The target is a phage major capsid protein from Bacillota.

Target sequence: MKKTSNLTKLENIDLSNEVALVSPTDTPFTTLLMQNGLVAPANATTITWREKTLDPDRKTPKKEAADASNVTTSQRVEKSNNQQIFERTAEVSGTLQAINVPGIGSEMAQEVYDAMVTAKIDLEYYAIQGTLANETATDPRQMNGIINLINAANKFAPADAGGLITVDDIKKAFRLPWNHGVGGDKIVMVNADTKEYIDKLFKTDEGVTLPALQGGGNIVGLTADRVHTNYGTGNIILNRHIPAETFLVFDLQSFKLRPLRPMQSKRLAENGDYSREMVFGEYSLELKNSYSGSVITGVKGIKA

Starting minibinder sequence: SKLLIKLKLLRKKAKIKKKQSRKKYKKKIKKSKSKKDKFGIEMIMQNEQFQYTVTIRFLEYKIEKAIKNQ

Modelled complex:
Amino acid sequence: MKKTSNLTKLENIDLSNEVALVSPTDTPFTTLLMQNGLVAPANATTITWREKTLDPDRKTPKKEAADASNVTTSQRVEKSNNQQIFERTAEVSGTLQAINVPGIGSEMAQEVYDAMVTAKIDLEYYAIQGTLANETATDPRQMNGIINLINAANKFAPADAGGLITVDDIKKAFRLPWNHGVGGDKIVMVNADTKEYIDKLFKTDEGVTLPALQGGGNIVGLTADRVHTNYGTGNIILNRHIPAETFLVFDLQSFKLRPLRPMQSKRLAENGDYSREMVFGEYSLELKNSYSGSVITGVKGIKA
Amino acid sequence: SKLLIKLKLLRKKAKIKKKQSRKKYKKKIKKSKSKKDKFGIEMIMQNEQFQYTVTIRFLEYKIEKAIKNQ
């Protein structure tokens, strides 16, 4: 069972990697959302939800037989995001069809594949870095991404003025969600440069043990793809769409991908001597608890 | 040729995975308790079906091209 299960997982990964010219693993955030069933349909071009926070004020104790006076006040903030259209069109000219007897229809297969891969990457990019924009007469609507959906209170720079990240900065990134009741397993997403900083930071000398390097399995310290703190554990995933100098941590379960139209294609009407096929999808992103993640910006190196 | 054999194997795997994916999500839809959950699962299934369909078309093209180039 274990060996067969492990081989099946490796074969699935290999198939994905070998098929894509641009790796499907280049869309880890949206792939994780779909694999974990964190998808709910949308029925409008703007999605809305309410972020609810229980009353933070600790009421004083009551005297016996006192009148009811400790009214519960919950904060409710309405949040919204826009649907964004992701579209890539494949086109093959009729002149190529007339000249190249074999393969012109086959070239459409290549172009549609490339369009699909590119549209998936566009979705990943905007799901991470997208900036909310409403439709105007000239400009399309844009979705807000994870970095902008995370509450500003959970965004910070390293304590070091030169941007040199420490273990304490990483602990803070896990503590801020924990302070709002979001502990446990999280995802850490970083680009390659920041990953190297994290790797160096957790490669402490032999005389120092860092709590964030406690591995859950066979990995202790440097090769662990996991950060462990008293406030939660984070699995580290490389994502090239994470901005430079950025450390992102979040609770995956707080997100939902909100498609209005799932990724699909259709052939377009042709006025001329060419073939066209459009790949498109329409998506937004919901974050139920904006305090469920943290962003460290301006990470320029490490401080041991 | 090793490339042609690998491409044919990848196409066969993709066709199998397309069928398995459809079966998996149809089962999840039947077990789902709410219409909202069913629609979410259906959108995941449609996304995977589309990806496999486009991938299989692409692999068939690569196989044809590899045969012509030998």
């Amino acid at each position: 069972m274990k060996k067969t299960s492990n081989l099946t997982k490796l074969e699935n990964i290999d198939l994905s990697n070998e098929v894509a010219l641009v790796s499907p693993t280049d869309t880890p955030f949206t792939t994780l959302l779909m694999q974990n069933g964190l998808v709910a349909p949308a029925n409008a071009t703007t999605i809305t939800w309410r972020e609810k926070t229980l009353d933070p004020d600790r009421k004083t104790p009551k005297k016996e037989a006192a009148d009811a006076s400790n009214v519960t006040t919950s904060q409710r903030v309405e949040k919204s995001n826009n649907q964004q259209i992701f579209e890539r069109t494949a086109e093959v000219s009729g002149t190529l069809q007339a000249i190249n007897v074999p393969g012109i229809g086959s070239e459409m297969a290549q172009e549609v594949y490339d369009a699909m891969v590119t549209a998936k990457i566009d979705l990943e990019y905007y799901a991470i870095q997208g900036t909310l924009a409403n439709e105007t007469a000239t400009d399309p609507r844009q979705m807000n991404g994870i970095i902008n959906l995370i509450n500003a209170a959970n965004k910070f720079a390293p304590a070091d003025a030169g941007g040199l990240i420490t273990v304490d900065d990483i602990k803070k990134a896990f503590r801020l969600p924990w302070n709002h009741g979001v502990g446990g397993d999280k995802i850490v997403m970083v680009n390659a440069d920041t990953k190297e900083y994290i790797d160096k930071l957790f490669k402490t000398d032999e005389g120092v043990t860092l709590p964030a390097l406690q591995g859950g399995g066979n990995i202790v310290g440097l090769t662990a793809d996991r950060v462990h703190t008293n406030y939660g554990t984070g699995n580290i995933i490389l994502n090239r769409h994470i901005p430079a100098e950025t450390f992102l941590v979040f609770d995956l379960q707080s997100f939902k991908l909100r498609p209005l139209r799932p990724m699909q294609s259709k052939r377009l009407a042709e006025n001329g001597d060419y073939s066209r096929e459009m790949v498109f999808g329409e998506y937004s992103l919901e974050l139920k608890n904006s305090y469920s993640g943290s962003v460290i910006t301006g990470v320029k190196g490490i401080k041991a | 040729s090793k490339l042609l054999i690998k491409l044919k194997l990848l196409r066969k795997k993709a066709k199998i995975k397309k069928k398995q994916s459809r079966k998996k999500y149809k089962k999840k839809i039947k077990k789902s308790k709410s219409k909202k959950d069913k629609f979410g699962i259906e959108m995941i299934m449609q996304n995977e079906q589309f990806q496999y369909t486009v991938t299989i078309r692409f692999l068939e093209y690569k196989i044809e091209k590899a045969i012509k180039n030998q």

All structures and effects on binding described here come from computation, not from measurement.

The first variant makes the binder mutations Lys13Arg and Tyr61Phe and ranks far lower than the starting design, which remains the parent sequence. In the binder's second helix, Phe61 still lies against target Ser106, Glu107 and Gln110, but it lacks tyrosine's hydroxyl and loses the hydrogen bond to Glu107. In the first helix, Arg13 only grazes target Leu15, where lysine packed, and the pose shifts. Either loss may contribute.

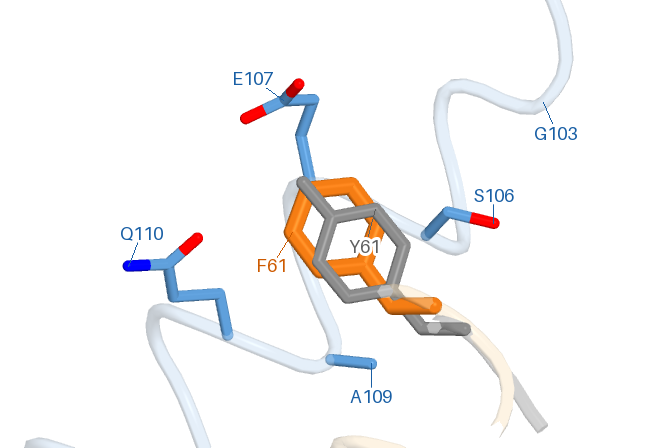
Tyr61Phe near target Ser106, Glu107 and Gln110, with the old side chain in gray, the new one in orange and target residues in blue. Only one of the repeated predictions is pictured each time, with dashes for its possible hydrogen bonds; some don't hold up in repeat predictions, and the text doesn't count them.

Phe39Glu with Glu60Asp ranks higher and becomes the parent sequence. Glu39 rests on target Pro41 as phenylalanine did, and neither acid at position 60 makes a lasting contact with the target. The contacts do not explain the gain.

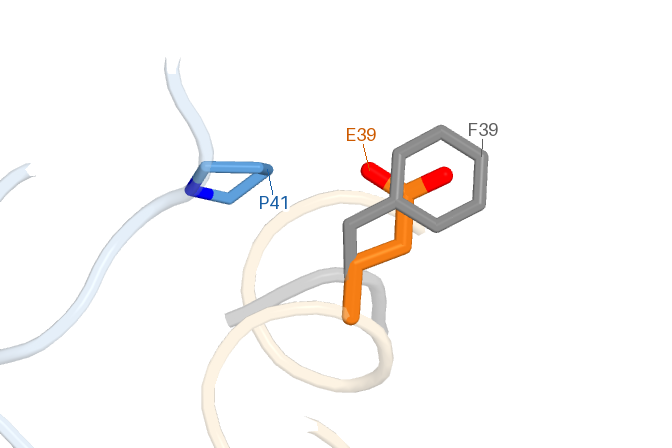
Phe39Glu beside target Pro41.

Leu3Phe and Thr55Asp together leave the ranking about unchanged and are not kept. Binder position 3 stays off the interface. Thr55 packs against target Tyr113, whereas Asp55 only brushes Leu21, Tyr113 and Met116, a largely nonpolar patch with little to offer a carboxylate. Binder Gln51 also loses its packing against target Lys120, without evident cost.

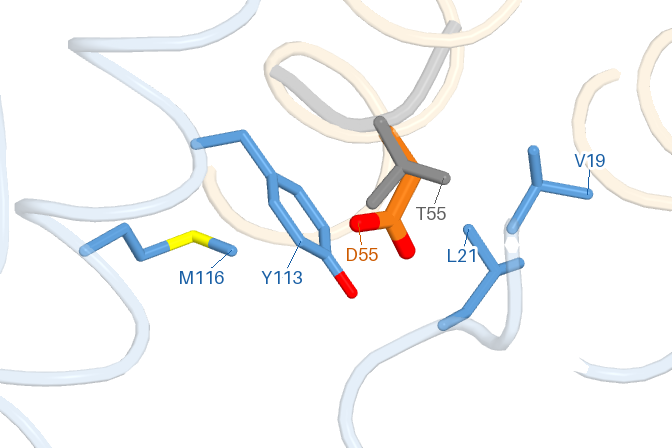
Thr55Asp among target Val19, Leu21, Tyr113 and Met116.

A variant with Glu39Ala and Phe50Tyr ranks about level with the parent sequence, which is retained. Alanine keeps the contact with target Pro41. Tyr50 occupies the same site as phenylalanine, formed by target Met116, Met263, Gln264, Ser265 and Val279, and adds a hydrogen bond to Ser265. The site appears to accept either aromatic ring.

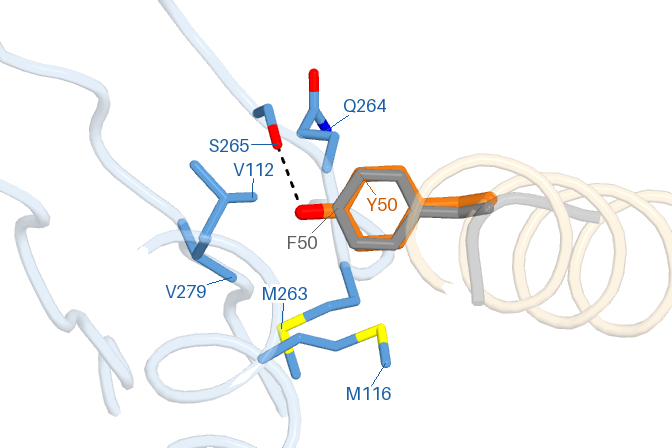
Phe50Tyr with target Met116, Met263, Gln264, Ser265 and Val279.

Glu39Asp combined with Glu64Leu is expected to hurt binding severely and is discarded. The binder adopts a different pose: Asp39 leaves target Pro41 for a salt bridge with Lys171, packing against Thr229 and a hydrogen bond to the Asn230 backbone. Binder position 64, previously in light contact with target Pro102 and Ser106, now meets Leu210. These contacts reflect a relocated binder and do not show which mutation is responsible.

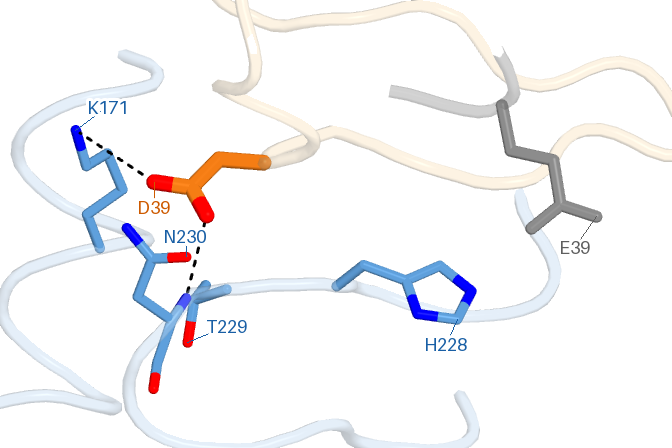
Glu39Asp near target Lys171, Thr229 and Asn230, with the old binder laid onto the new pose.

With Met43Pro and Val54Asp, the design ranks far lower, and the parent sequence stands. The variant cannot be placed reliably on the target. In the parent, Met43 lies against target Pro41, Pro259 and Pro262, and Val54 against target Val112, Tyr113 and Met116. Proline tends to disrupt a helix and aspartate is costly to bury among nonpolar groups, so either could plausibly undo the interface.

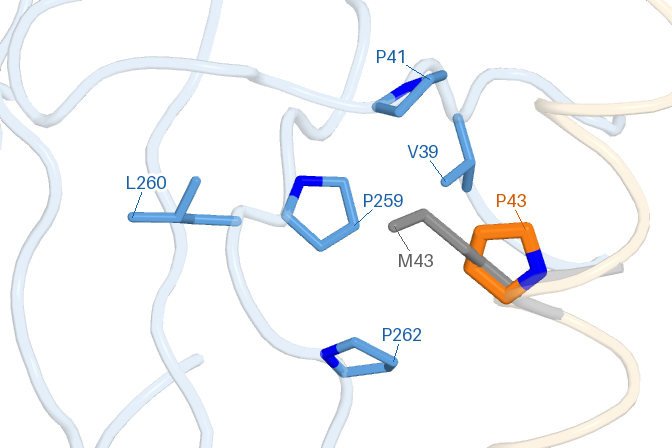
Met43Pro near target Pro41, Pro259 and Pro262, with the variant laid onto the parent's pose.

The combination of Tyr52Val, Tyr61Lys, Lys62Tyr and Lys68Thr ranks lower and is not carried forward. Lys61 lies along target Gly105, Ser106 and Ala109 but gives up the hydrogen bond to Glu107, a possible cause of the decline. Binder Tyr62 packs against target Leu10 and Gln110, and binder Phe58 also reaches that leucine, evidently without compensating. Position 52 has no stable contact before or after, and position 68 loses a faint one with target Ile99 and Asn100.

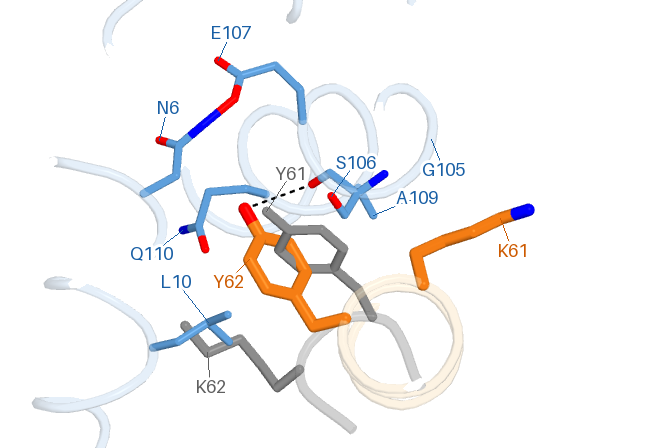
Tyr61Lys and Lys62Tyr with target Leu10, Gly105, Ser106, Glu107, Ala109 and Gln110.

Introducing Leu10Phe, Phe50Lys, Lys68Tyr and Asn69Gln into the binder gives a variant that ranks far lower and is dropped. No dependable pose emerges. Phe50Lys is a likely contributor, since it would put a charge in the largely hydrophobic site around target Met116, Met263 and Val279. However, binder Leu10 also packs in the parent, against target Leu15 and Val19, and the effects cannot be separated. Positions 68 and 69 have little or no contact to lose.

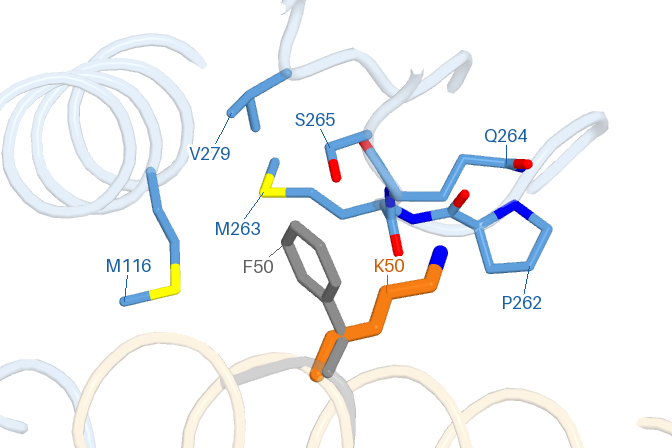
Phe50Lys near target Met116, Met263 and Val279, with the variant laid onto the parent's pose.

Asn47Gln, Glu48Tyr, Phe58Met and Lys62Arg are together expected to help, and this variant becomes the parent sequence. The longer Gln47 keeps the contact with target Met34, reaches Met263 and forms a hydrogen bond to Tyr283. Tyr48 adds packing against target Met34, where glutamate had no steady partner. Met58 retains phenylalanine's contacts with target Gln110 and Tyr113, while Arg62 turns a glancing contact with Gln110 into a hydrogen bond. The pose shifts, and binder Glu64 settles against target Ile104. The added packing and hydrogen bonds probably underlie the gain, though no single mutation can be credited.

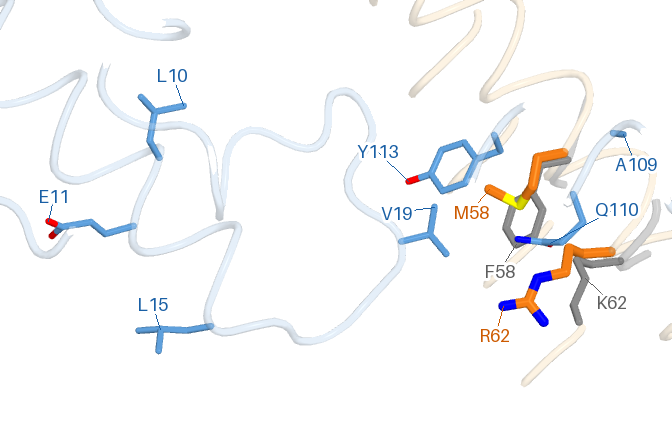
Phe58Met and Lys62Arg near target Ala109, Gln110 and Tyr113.

Lys6His and Lys13Val, both in the first helix, make little difference to the ranking and are not adopted. Position 6 exchanges packing and a salt bridge with target Glu18 for packing against Glu11 as the pose shifts. Position 13 has no persistent contact with either side chain. The salt bridge seems dispensable.

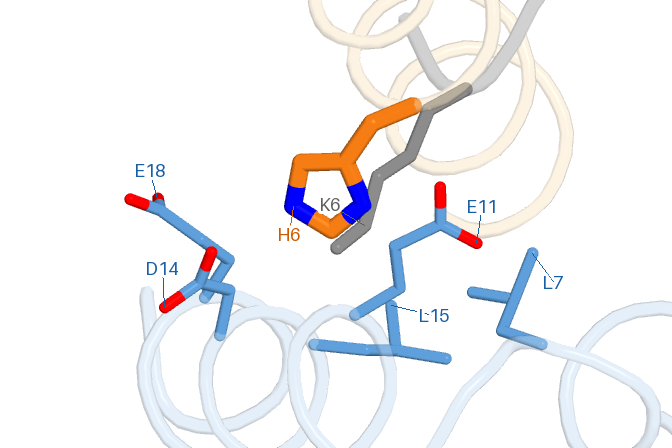
Lys6His with target Glu11, Asp14, Leu15 and Glu18.

The pair Ala14Val and Glu64Gln is predicted to be roughly neutral, leaving the parent sequence in place. Binder position 14 remains off the interface. Despite a shift in pose, Gln64 rests on target Ile104 as glutamate does, suggesting that this contact needs no charge.

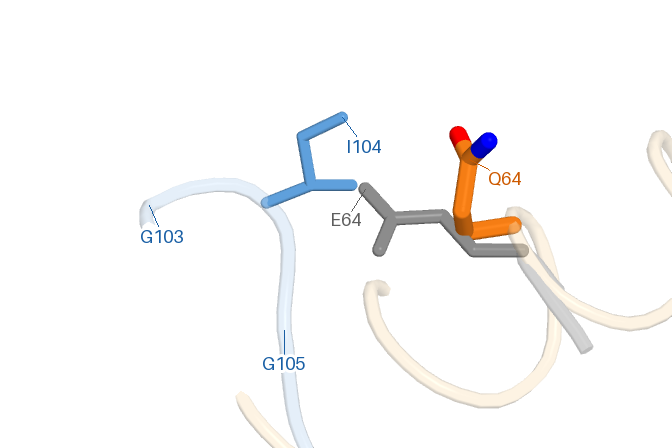
Glu64Gln beside target Gly103, Ile104 and Gly105.

Lys17Glu with Glu39Ile ranks about the same and is set aside. Neither side chain at position 17 holds on to the target. Ile39 keeps the contact with target Pro41, which binder Lys36 now also touches. Phenylalanine, glutamate, alanine and isoleucine all pack there, so the contact itself appears undemanding.

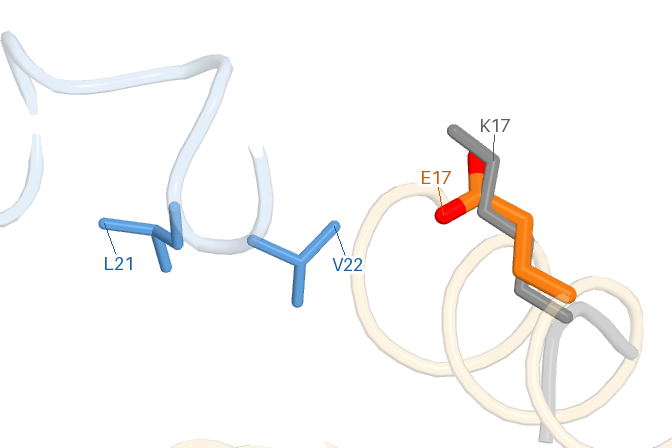
Lys17Glu with target Leu21 and Val22.

After Lys17Arg and Leu59Val, the ranking is essentially unchanged, and so is the parent sequence. Arg17 forms hydrogen bonds to the backbone of target Leu15 and Ser16 and lies against Leu21, where lysine had no stable contact. Binder Gln51 gains packing against target Val22, and position 59 stays uninvolved. Here, added contacts bring no clear predicted benefit.

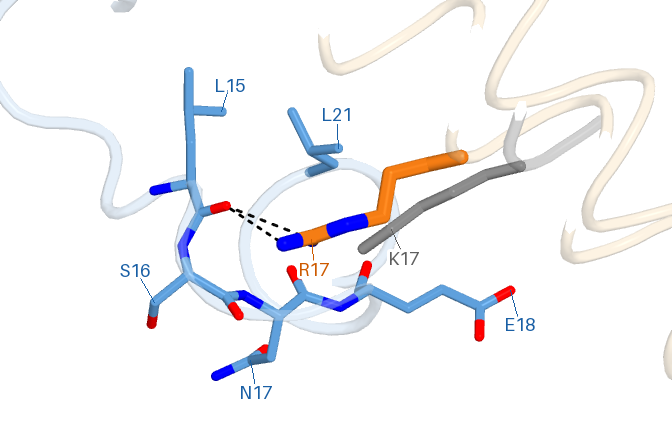
Lys17Arg near target Leu15, Ser16 and Leu21.

Lys17Ala plus Lys36Glu is expected neither to help nor to hurt appreciably and is not kept. Position 17 does not engage the target. Binder Lys36 sits near the like charge of target Arg258, whereas Glu36 packs against target Ala40 and forms a salt bridge with Lys256. The charge reversal looks favorable, and the contacts do not explain the lack of gain.

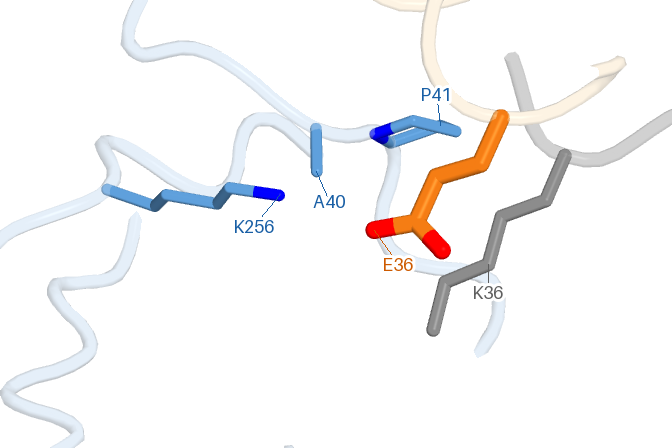
Lys36Glu with target Ala40, Pro41 and Lys256.

A variant carrying Gln47Gly, Gln51Glu, Met58Tyr and Tyr61His ranks lower and is discarded. Gly47 loses the packing against target Met34 and Met263 and the hydrogen bond to Tyr283, and glycine may also weaken the helix. In a shifted pose, His61 trades the hydrogen bond to target Glu107 for bonds to Gln110 and the Ser106 backbone. These losses may outweigh the new salt bridge from Glu51 to target Lys120 and the added contact of Tyr58 with target Ile13.

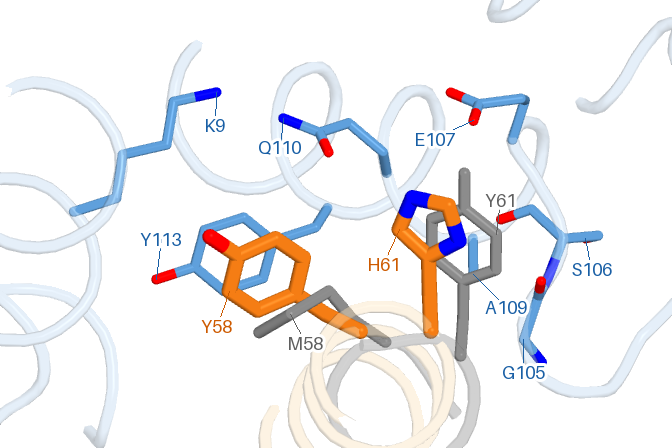
Tyr61His and Met58Tyr with target Ser106, Glu107, Gln110 and Tyr113.

Tyr52His and Glu64Asp rank on a par with the parent sequence and do not replace it. His52 loses tyrosine's packing against target Leu21, and the shorter Asp64 only skims target Ile104 and Gly105. Neither of the parent's contacts at these positions appears essential.

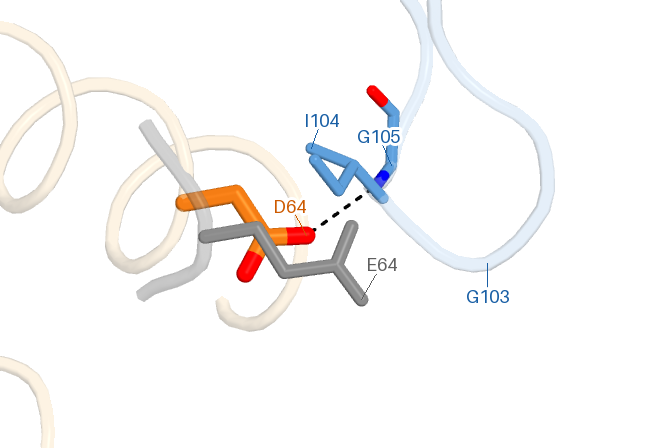
Glu64Asp beside target Gly103, Ile104 and Gly105.

Lys6His paired with Arg57Gln leaves the ranking about where it is, and the parent sequence is retained. His6 gives up the salt bridge with target Glu18 and rests on Leu15. Gln57 loses the salt bridge with target Glu277 and only just reaches Ala109. Binder Arg62 gains a salt bridge with target Asp14, which may compensate, or the lost pairs may contribute little.

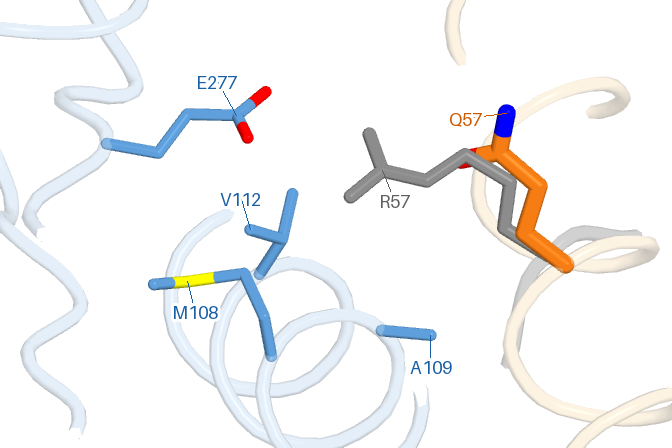
Arg57Gln near target Ala109, Val112 and Glu277.

The best design overall carries Phe39Glu, Asn47Gln, Glu48Tyr, Phe58Met, Glu60Asp and Lys62Arg. It ranks higher than the starting design, and its interface is predicted with confidence.

Final sequence: SKLLIKLKLLRKKAKIKKKQSRKKYKKKIKKSKSKKDKEGIEMIMQQYQFQYTVTIRMLDYRIEKAIKNQ

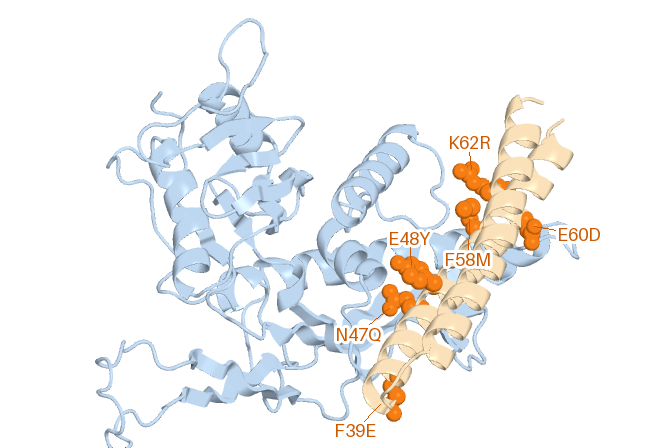
The whole final complex, with the target in pale blue, the binder in pale orange and side chains that differ from the start as orange spheres.

Against this target, the predictions favor a binder whose second helix presents a mostly nonpolar face. This comprises Met43 against target Pro41, Pro259 and Pro262; Ile44 against target Met34 and Val39; phenylalanine or tyrosine at position 50 among target Met116, Met263 and Val279; and Val54 against target Val112, Tyr113 and Met116. They also favor Tyr61 with its hydrogen bond to target Glu107, since every variant replacing it ranks lower, although each carries other mutations. Binder Gln47, Tyr48, Met58 and Arg62 are favored as a set, supplying packing around target Met34 and Tyr113 and hydrogen bonds to Tyr283 and Gln110. Binder Glu39 and Asp60 are favored as a pair, for unclear reasons.

The predictions argue against charges at binder positions 50 and 54, proline or glycine in the contacting helix, and Asp39 combined with Leu64, all on the evidence of combined mutations. Salt bridges from binder positions 6, 36 and 57 appear to matter little.